# Tuning a nanobody against a ChsH2 OB-fold protein

The target is a ChsH2 C-terminal OB-fold domain-containing protein from Alphaproteobacteria.

Target sequence: MPTSPAPPIDSEIIVEIGGKIALAASREIASGRIVFPPKIAADARYEHVVLPSEGRLWSWTVQRFRPKSPPYAGSDTFEPYAVGYVELDGALILETRLTDVAFDALHLGMPMRLVPLSFELAGGERRTTFAFAPMEGSAT

Starting nanobody, numbered sequentially along the chain: QVQLQESGGGLVQAGGSLRLSCAASGSSVSDYLVTWYRQAPGKQREWVATMRGNGRVKYASSVEGRFTLSRDNAKNTVYLQMNSLKPEDTAVYYCNLQDPGANYWGQGTQVTVSS

This is the structural model for those sequences.
């Protein structure tokens, strides 16, 4: 320590700005259309933009059970998780993991914020991905 | 509130070099995604190069190998070194800083490359 934050799983998508993560995207200059994930090609018709880091929950689903496929060592650690669609004003609706919220507390329109989510790869290496969590103080 | 001042533009012969500067006040340039754009008369704005807060840079294919985007944190300034300039590089060049909540632009600096 200070231990460096785990590197992002995809450094083209997850960028660090002001010590916090943000999501990169592309905007077609002519149309204003936002494309996520960002375009990697060096194409001058697209500008690099940063997505809003706050939005509202548009929909979600919860994966509650382990598949009944043959028992593999990797399935020992299954935990239920939520995937949501978060509307980012002026940009797009983003499919994302949801975290830091009880499943029965999720509701439509819930204010959400971008957070880093650390995880461990096979072999023990740690990486950072992104998720959305309730905004502080959004008790409703 | 971030304010940007661009400088370093001017008239240069083809094959020459210029260094553009973008000085920021109100916040550190390392806290933003930093981008240079250019716009020639009658054309749409064109992306030139982008630097992340960690200093990694990407370039448009038309300028890669000729332009270098760099940052001096002590002076809170971003530079675009432009070498091997071509008449096609003639444009107003704009500096842009972004984070998730804000998008700041300079007023632009003219670069003219004569043949």
């Amino acid at each position: 320590m200070p231990t460096s934050p785990a590197p992002p799983i995809d450094s083209e998508i997850i960028v660090e700005i002001g010590g916090k993560i943000a999501l990169a995207a592309s905007r077609e200059i002519a149309s204003g259309r936002i494309v996520f994930p960002p375009k990697i090609a060096a194409d001058a018709r697209y500008e690099h933009v940063v997505l809003p880091s706050e939005g509202r929950l548009w929909s979600w689903t919860v994966q509650r059970f382990r598949p009944k496929s043959p028992p593999y060592a990797g399935s020992d650690t299954f935990e239920p998780y939520a995937v949501g669609y978060v509307e980012l004003d002026g940009a797009l609706i983003l499919e994302t993991r949801l975290t830091d919220v009880a499943f029965d507390a999720l509701h439509l329109g819930m204010p959400m914020r971008l957070v880093p989510l650390s995880f461990e790869l096979a072999g023990g290496e740690r990486r950072t991905t992104f998720a959305f969590a309730p905004m502080e103080g959004s008790a409703t | 509130q971030v304010q940007l001042q661009e400088s370093g533009g001017g008239l240069v012969q083809a094959g020459g070099s210029l260094r553009l500067s973008c000085a920021a006040s109100g916040s550190s340039v390392s806290d933003y995604l930093v981008t240079w754009y250019r716009q020639a008369p009658g054309k749409q704005r064109e992306w030139v190069a982008t630097m992340r807060g960690n200093g990694r840079v990407k370039y448009a294919s038309s300028v890669e190998g000729r332009f270098t985007l760099s940052r001096d944190n002590a002076k809170n300034t971003v530079y675009l070194q432009m070498n091997s300039l071509k008449p096609e590089d003639t444009a107003v060049y704009y500096c842009n800083l972004q984070d998730p909540g804000a998008n700041y632009w300079g007023q632009g600096t003219q670069v003219t490359v004569s043949s």

The structures and outcomes described here are a structural model's predictions, plausible but not confirmed by measurement.

## 1. Asp99→Ser

The binder's Asp99, in CDR3, only grazes the target's Ile17 and Val50. What happens when Asp99→Ser removes its charge?

The mutant ranks about the same, so the starting sequence remains the working design. Serine brushes the same two residues, which suggests that the carboxylate contributes little here.

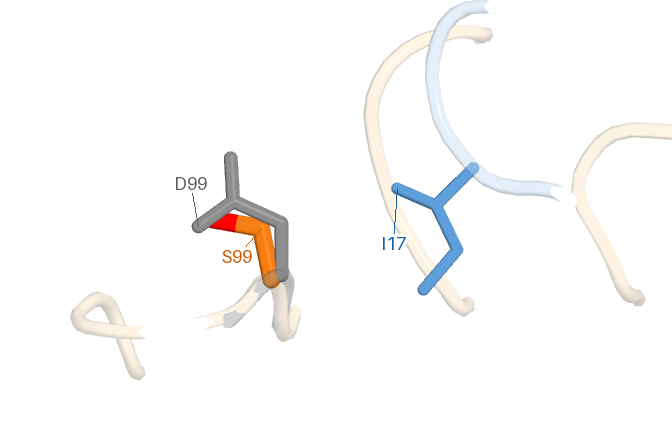
Asp99→Ser beside target Ile17, with the old side chain in gray, the new one in orange and the target in blue. Here and below, any dashes link polar atoms that lie close in one sampled model; the description keeps to bonds found in a majority of the models.

## 2. Arg52→Tyr/Gly101→Asp

In CDR2, Arg52 forms a salt bridge with the target's Glu12, hydrogen-bonds to its Ser11 backbone and rests on its Val15. Gly101, in CDR3, has no lasting contact. How does Arg52→Tyr/Gly101→Asp fare?

It ranks far better and becomes the working design. Tyr52 stays against target Val15 and hydrogen-bonds to target His48, while Asp101 finds no regular partner. Elsewhere, binder Arg56 picks up a salt bridge with target Glu12, binder Trp47 meets target Asp43, and binder Ser61 forms a backbone hydrogen bond with target Ala42. A ring with a polar tip plausibly suits the valine and histidine, but the gain cannot be assigned to either mutation alone.

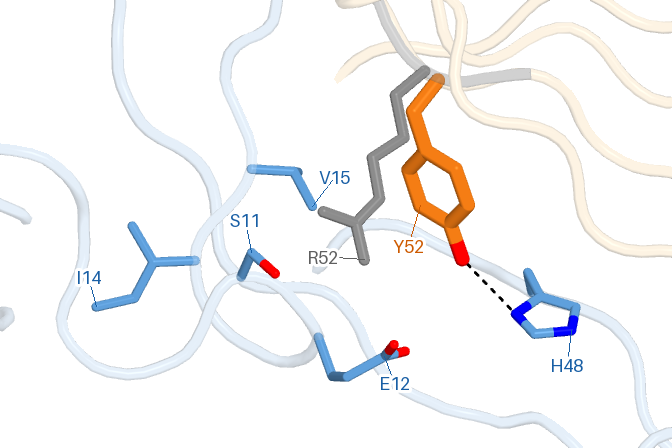
Arg52→Tyr with target Ser11, Glu12, Val15 and His48.

## 3. Thr50→Gly

Thr50, in CDR2, lies against the target's His48. What does removing its side chain with Thr50→Gly do?

This mutant ranks worse and is dropped. Glycine loses the contact, and the binder's Trp47 loses its packing against target Ala42 and Asp43, along with its backbone hydrogen bond to target Ala44. A side chain at position 50 probably helps seat the neighbouring framework.

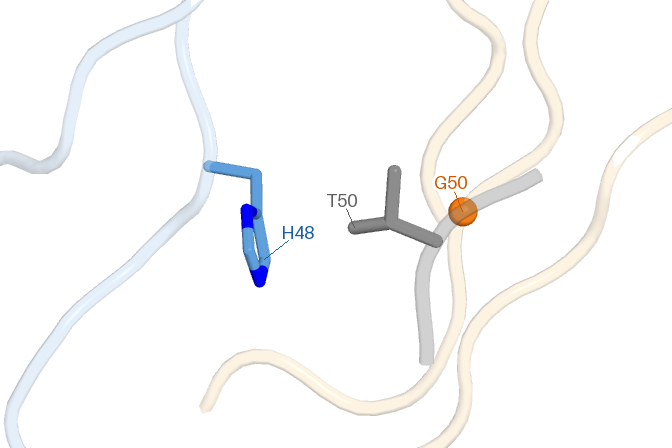
Thr50→Gly next to target His48.

## 4. Arg56→Ser/Pro100→Tyr

Arg56 of CDR2 hydrogen-bonds to the target's Ser11 and pairs with its Glu12, while Pro100 of CDR3 sits on target Val50, Pro52 and Ser53. Where does Arg56→Ser/Pro100→Tyr land?

The pair ranks lower, and neither mutation is kept. Ser56 makes no sustained contact. Tyr100 retains target Val50 and Pro52 but not Ser53, and the binder's Gln98 loses both its hydrogen bond and its packing with target Val50. The missing salt bridge, the loss of proline's rigidity or both could be responsible.

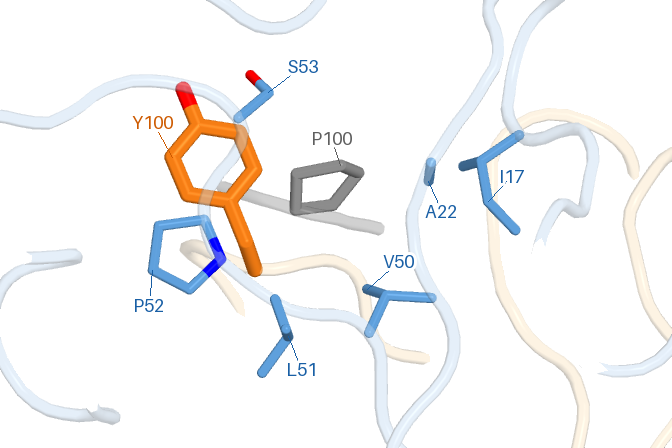
Pro100→Tyr among target residues including Val50, Pro52 and Ser53.

## 5. Gln98→Val

Gln98, in CDR3, hydrogen-bonds to the target's backbone at His48 and Val50 and lies along its Val49 and Val50. How does the hydrophobic swap Gln98→Val suit this valine-rich strand?

It ranks worse, so glutamine stays. Valine only skims the target. Contacts shift elsewhere: binder Tyr37, for example, trades a hydrogen bond to target Glu47 for one to the backbone of target His48. The likely lesson is that a strand with greasy side chains still offers backbone polar groups, which an amide can satisfy and valine cannot.

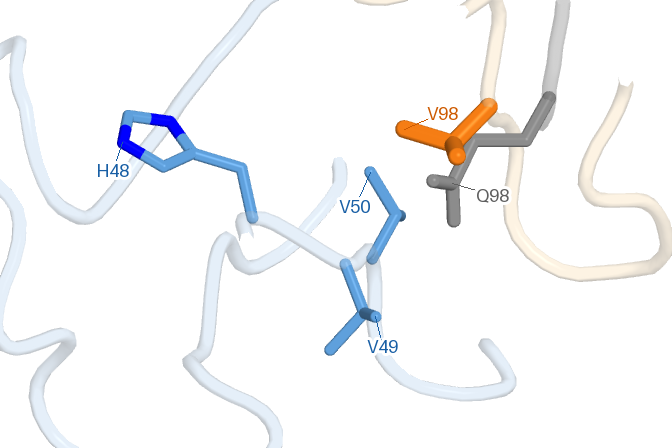
Gln98→Val alongside target His48, Val49 and Val50.

## 6. Asp99→Tyr

The binder's Asp99 is still only just within reach of target Ile17 and Val50. What comes of offering them an aromatic ring through Asp99→Tyr?

The mutant ranks far lower and is discarded. Tyr99 does settle against target Ile17, so the contacts do not explain the drop. Since serine was tolerated, bulk is a likelier cause than lost charge, perhaps through a change in the shape of CDR3.

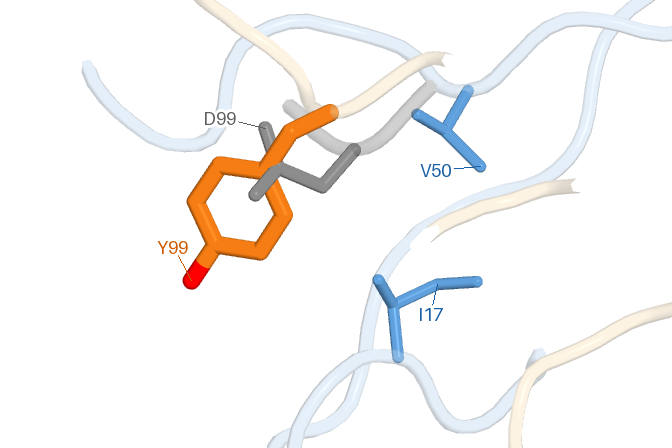
Asp99→Tyr near target Ile17 and Val50.

## 7. Leu33→Ile

Leu33, in CDR1, leans on the target's Val49. Does Leu33→Ile, which moves the side chain's branch point, make a difference?

It does: the mutant ranks far worse, and leucine is retained. Ile33 meets target Ile17 and Val50 instead, while binder Trp47 loses packing against target Asp43, Ala44 and Glu47. In this working design, the new shape may disturb how the framework sits on the target.

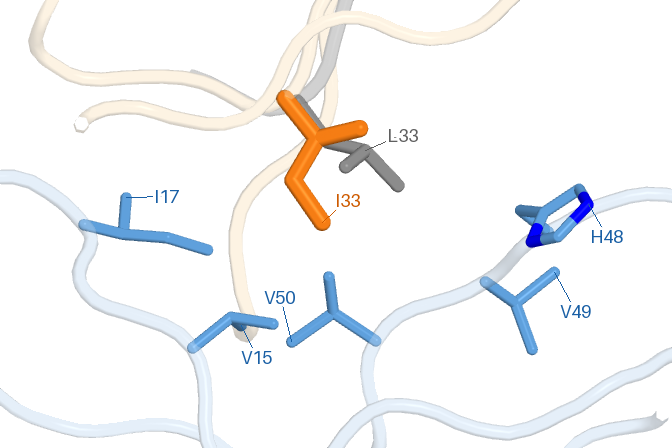
Leu33→Ile with target Ile17, His48, Val49 and Val50.

## 8. Asp31→Glu

Asp31 of CDR1 nestles against Gly18 in a target loop. What follows when Asp31→Glu keeps the charge and adds a carbon?

The longer version ranks lower and is set aside. Glu31 still touches target Gly18, but binder Gln98 no longer packs against target Val50. The shorter acid may fit this close approach more easily, though the local contacts show no clear cause.

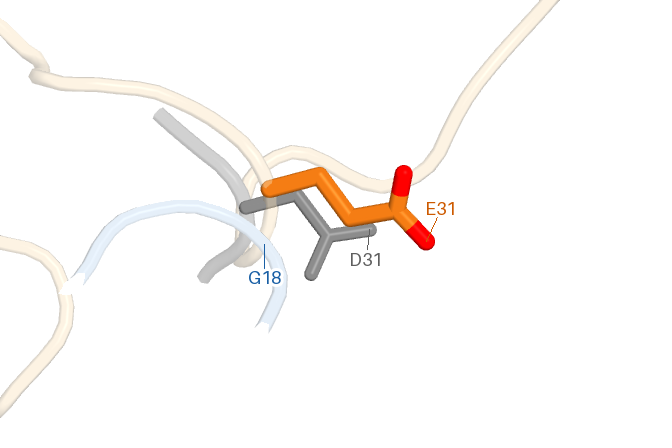
Asp31→Glu beside target Gly18.

## 9. Tyr32→Phe

Tyr32, also in CDR1, has only a glancing contact with the target's Ile17. How does the design respond to losing the hydroxyl in Tyr32→Phe?

It ranks worse, leaving the working design unchanged. Phe32 brushes target Ile17 just as lightly, and binder Gln98 again loses its packing with target Val50. The hydroxyl might help organize the binder's own loops, but its contacts with the target offer no explanation.

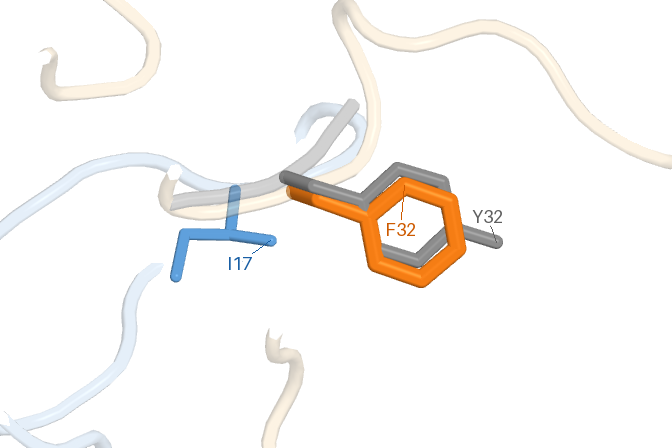
Tyr32→Phe near target Ile17.

## 10. Gly53→Thr

Gly53, in CDR2, scarcely reaches the target's Glu16. What is the effect of giving it a small, branched side chain with Gly53→Thr?

The mutant ranks higher and takes over as the working design. Thr53 hydrogen-bonds to the backbone of target Glu16 and fits against both that residue and Ile17. Binder Pro100 now meets target Ile17 too, and binder Gln44 reaches target Ile29. Threonine probably suits this strand because it supplies a hydroxyl for the backbone and a methyl group for packing.

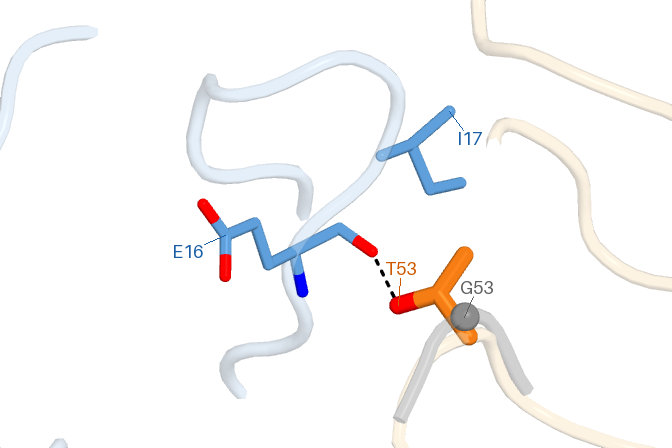
Gly53→Thr with target Glu16 and Ile17.

## 11. Tyr52→Thr

The binder's Tyr52 covers target Val15 and hydrogen-bonds to target His48. How does Tyr52→Thr, with a hydroxyl but no ring, compare?

Threonine ranks lower, so tyrosine remains. Thr52 holds no consistent contact, presumably because it is too short to reach either partner. This supports a real role for Tyr52, although it says nothing about Asp101, which entered the binder with it.

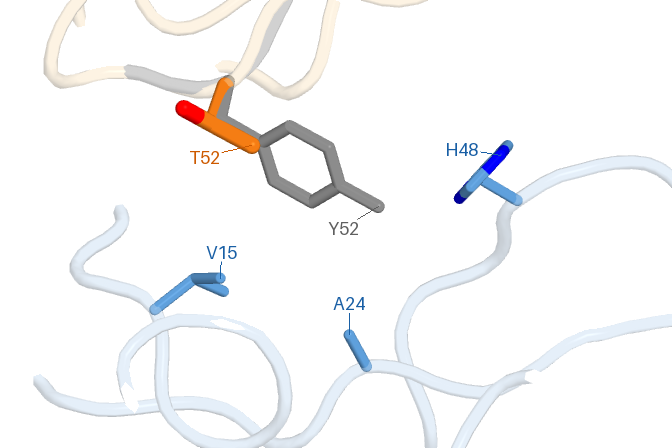
Tyr52→Thr with target Val15, Ala24 and His48.

## 12. Arg56→Tyr

Arg56, in CDR2, is paired with the target's Glu12. What does exchanging charge for a ring, Arg56→Tyr, do at this position?

The result ranks far worse and is not carried forward. Tyr56 merely grazes target Glu12, while binder Lys58 gains a hydrogen bond to the backbone of target Ile40. The salt bridge may matter in this working design, or the bulky ring may be awkward in the loop. This mutant cannot separate the two.

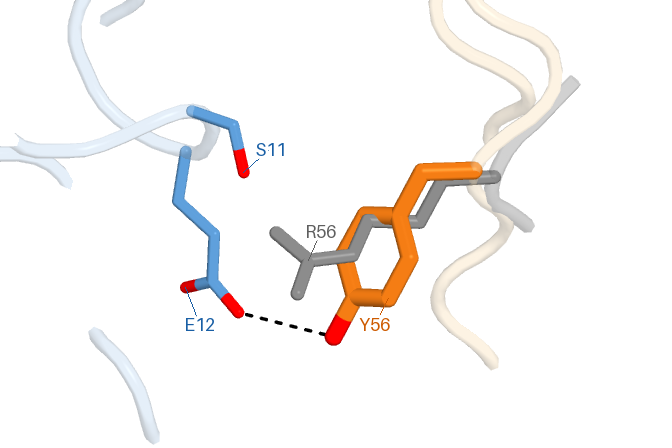
Arg56→Tyr beside target Ser11 and Glu12.

## 13. Leu33→Ile/Tyr59→Lys

The binder's Leu33 now rests on target Val50, and Tyr59 of CDR2 lightly touches target Ala42. What should we expect of Leu33→Ile/Tyr59→Lys?

It ranks roughly level with the working design, which stays as it is. Ile33 keeps the contact with target Val50 and Lys59 remains peripheral, although binder Gln98 loses its hydrogen bond to the backbone of target His48. Isoleucine's earlier penalty therefore seems to depend on context. Either Lys59 or the Thr53 since added to the binder could be offsetting it.

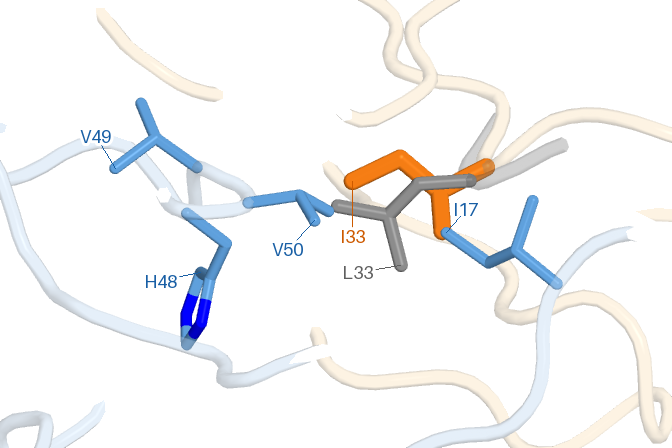
Leu33→Ile amid target Ile17, His48, Val49 and Val50.

## 14. Lys58→Tyr

Lys58, in CDR2, makes a salt bridge with the target's Glu12 and lies against its His48. How does Lys58→Tyr turn out?

This mutant ranks better, and Tyr58 joins the working design. The salt bridge disappears, while the packing against target His48 remains. A flat, rigid ring probably partners the histidine better than a flexible lysine chain does, by enough to outweigh the lost charge pair.

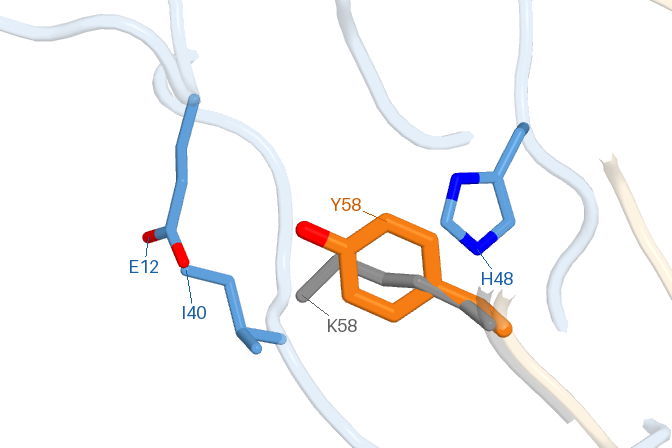
Lys58→Tyr with target Glu12, Ile40 and His48.

## 15. Thr50→Ser

The binder's Thr50 also sits against target His48. What happens if Thr50→Ser trims away its methyl group?

The ranking hardly moves, and threonine is kept. Ser50 still contacts target His48, and binder Tyr52 adds a contact with target Ala24. Set beside the glycine mutant, this suggests that a small side chain is useful here but the methyl is optional.

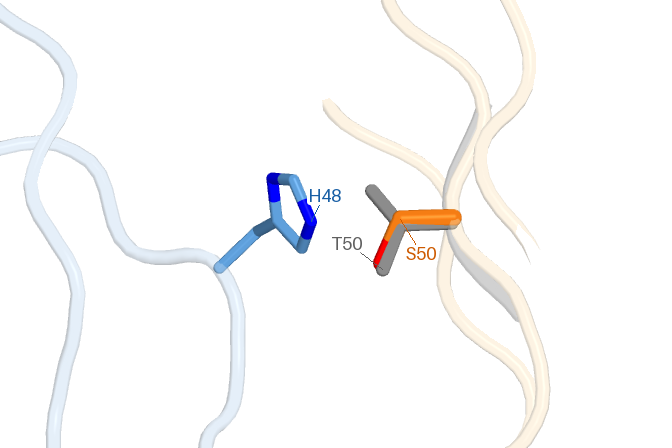
Thr50→Ser next to target His48.

## 16. Leu33→Glu/Tyr59→Glu

In the current working design, Leu33 lies on target His48 and Val49, while Tyr59 skims target Ala42. How are the two acids of Leu33→Glu/Tyr59→Glu received?

The mutant ranks far lower and is rejected. It cannot be placed reliably on the target, so there are no new contacts to interpret. Burying a charge at position 33 could be costly, and added acids could be repelled by the target's glutamates, but neither mutation can be blamed individually.

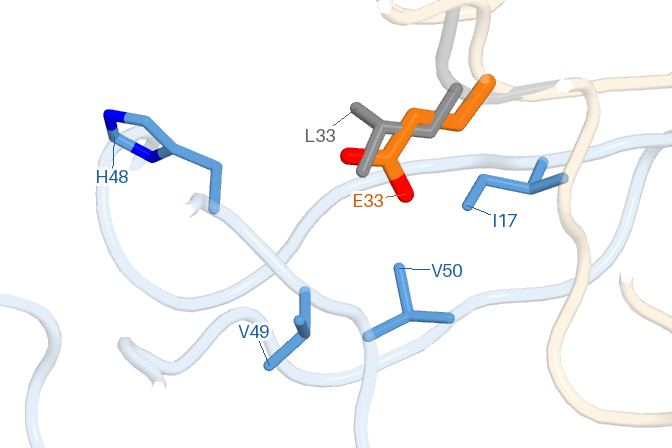
Leu33→Glu with target Ile17, His48, Val49 and Val50.

## 17. Arg56→Thr

With Tyr58 in place, the binder's Arg56 only brushes target Ser11 and Glu12. Where does the short, neutral substitution Arg56→Thr rank?

It ranks about the same, so arginine stays. Thr56 has no persistent partner, and binder Tyr58 gains packing against target Ile40. Arginine was no longer forming its salt bridge, which probably left little to lose. Threonine may also be easier to accommodate than tyrosine was.

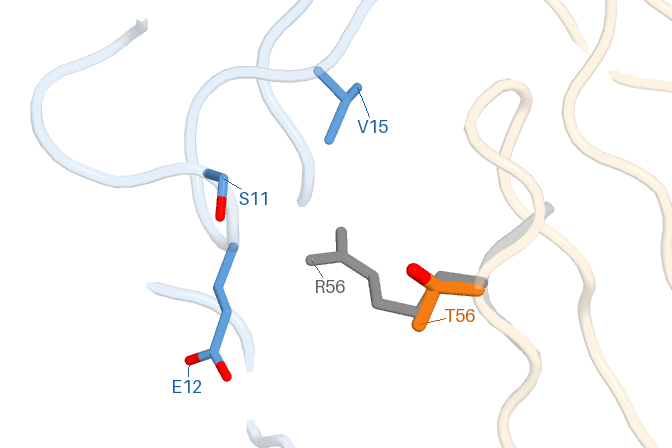
Arg56→Thr near target Ser11, Glu12 and Val15.

## What the target wants from a binder

The best design carries Arg52→Tyr/Gly53→Thr/Lys58→Tyr/Gly101→Asp. It ranks far better than the starting nanobody, and its interface is predicted with confidence.

Final sequence: QVQLQESGGGLVQAGGSLRLSCAASGSSVSDYLVTWYRQAPGKQREWVATMYTNGRVYYASSVEGRFTLSRDNAKNTVYLQMNSLKPEDTAVYYCNLQDPDANYWGQGTQVTVSS

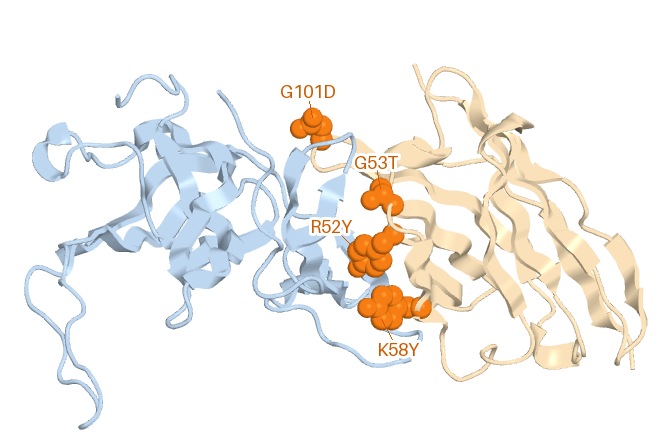
The whole final complex, with the target in pale blue, the binder in pale orange and the side chains that differ from the start as orange spheres.

The predictions favor a binder that surrounds the target's His48 with uncharged side chains: tyrosine at 52 for reach and a hydrogen bond, tyrosine at 58 for packing, and threonine or serine at 50. They also favor polar groups that bond to the backbone of the target's strands, namely Thr53 at target Glu16 and Gln98 at target Val50. Beside the target's Val49 and Val50, leucine is the most dependable choice tried at binder position 33, and proline at 100 is worth keeping, although it was never changed alone.

The framework carries much of the remaining modelled interface, though no mutant tested it. Binder Trp47 lies along the target's Ala42 to Ala44 loop, while binder Tyr37 and Arg45 meet target Glu47 with a hydrogen bond and a salt bridge. A salt bridge to target Glu12 appears dispensable once the binder has both Tyr52 and Tyr58.

Within the binder, the predictions disfavor tyrosine at 56 or 99, glycine at 50, short replacements at 52 or 98, and glutamates at 33 and 59 together. They also favor leaving Asp31 and Tyr32 alone, since even conservative mutations there rank lower.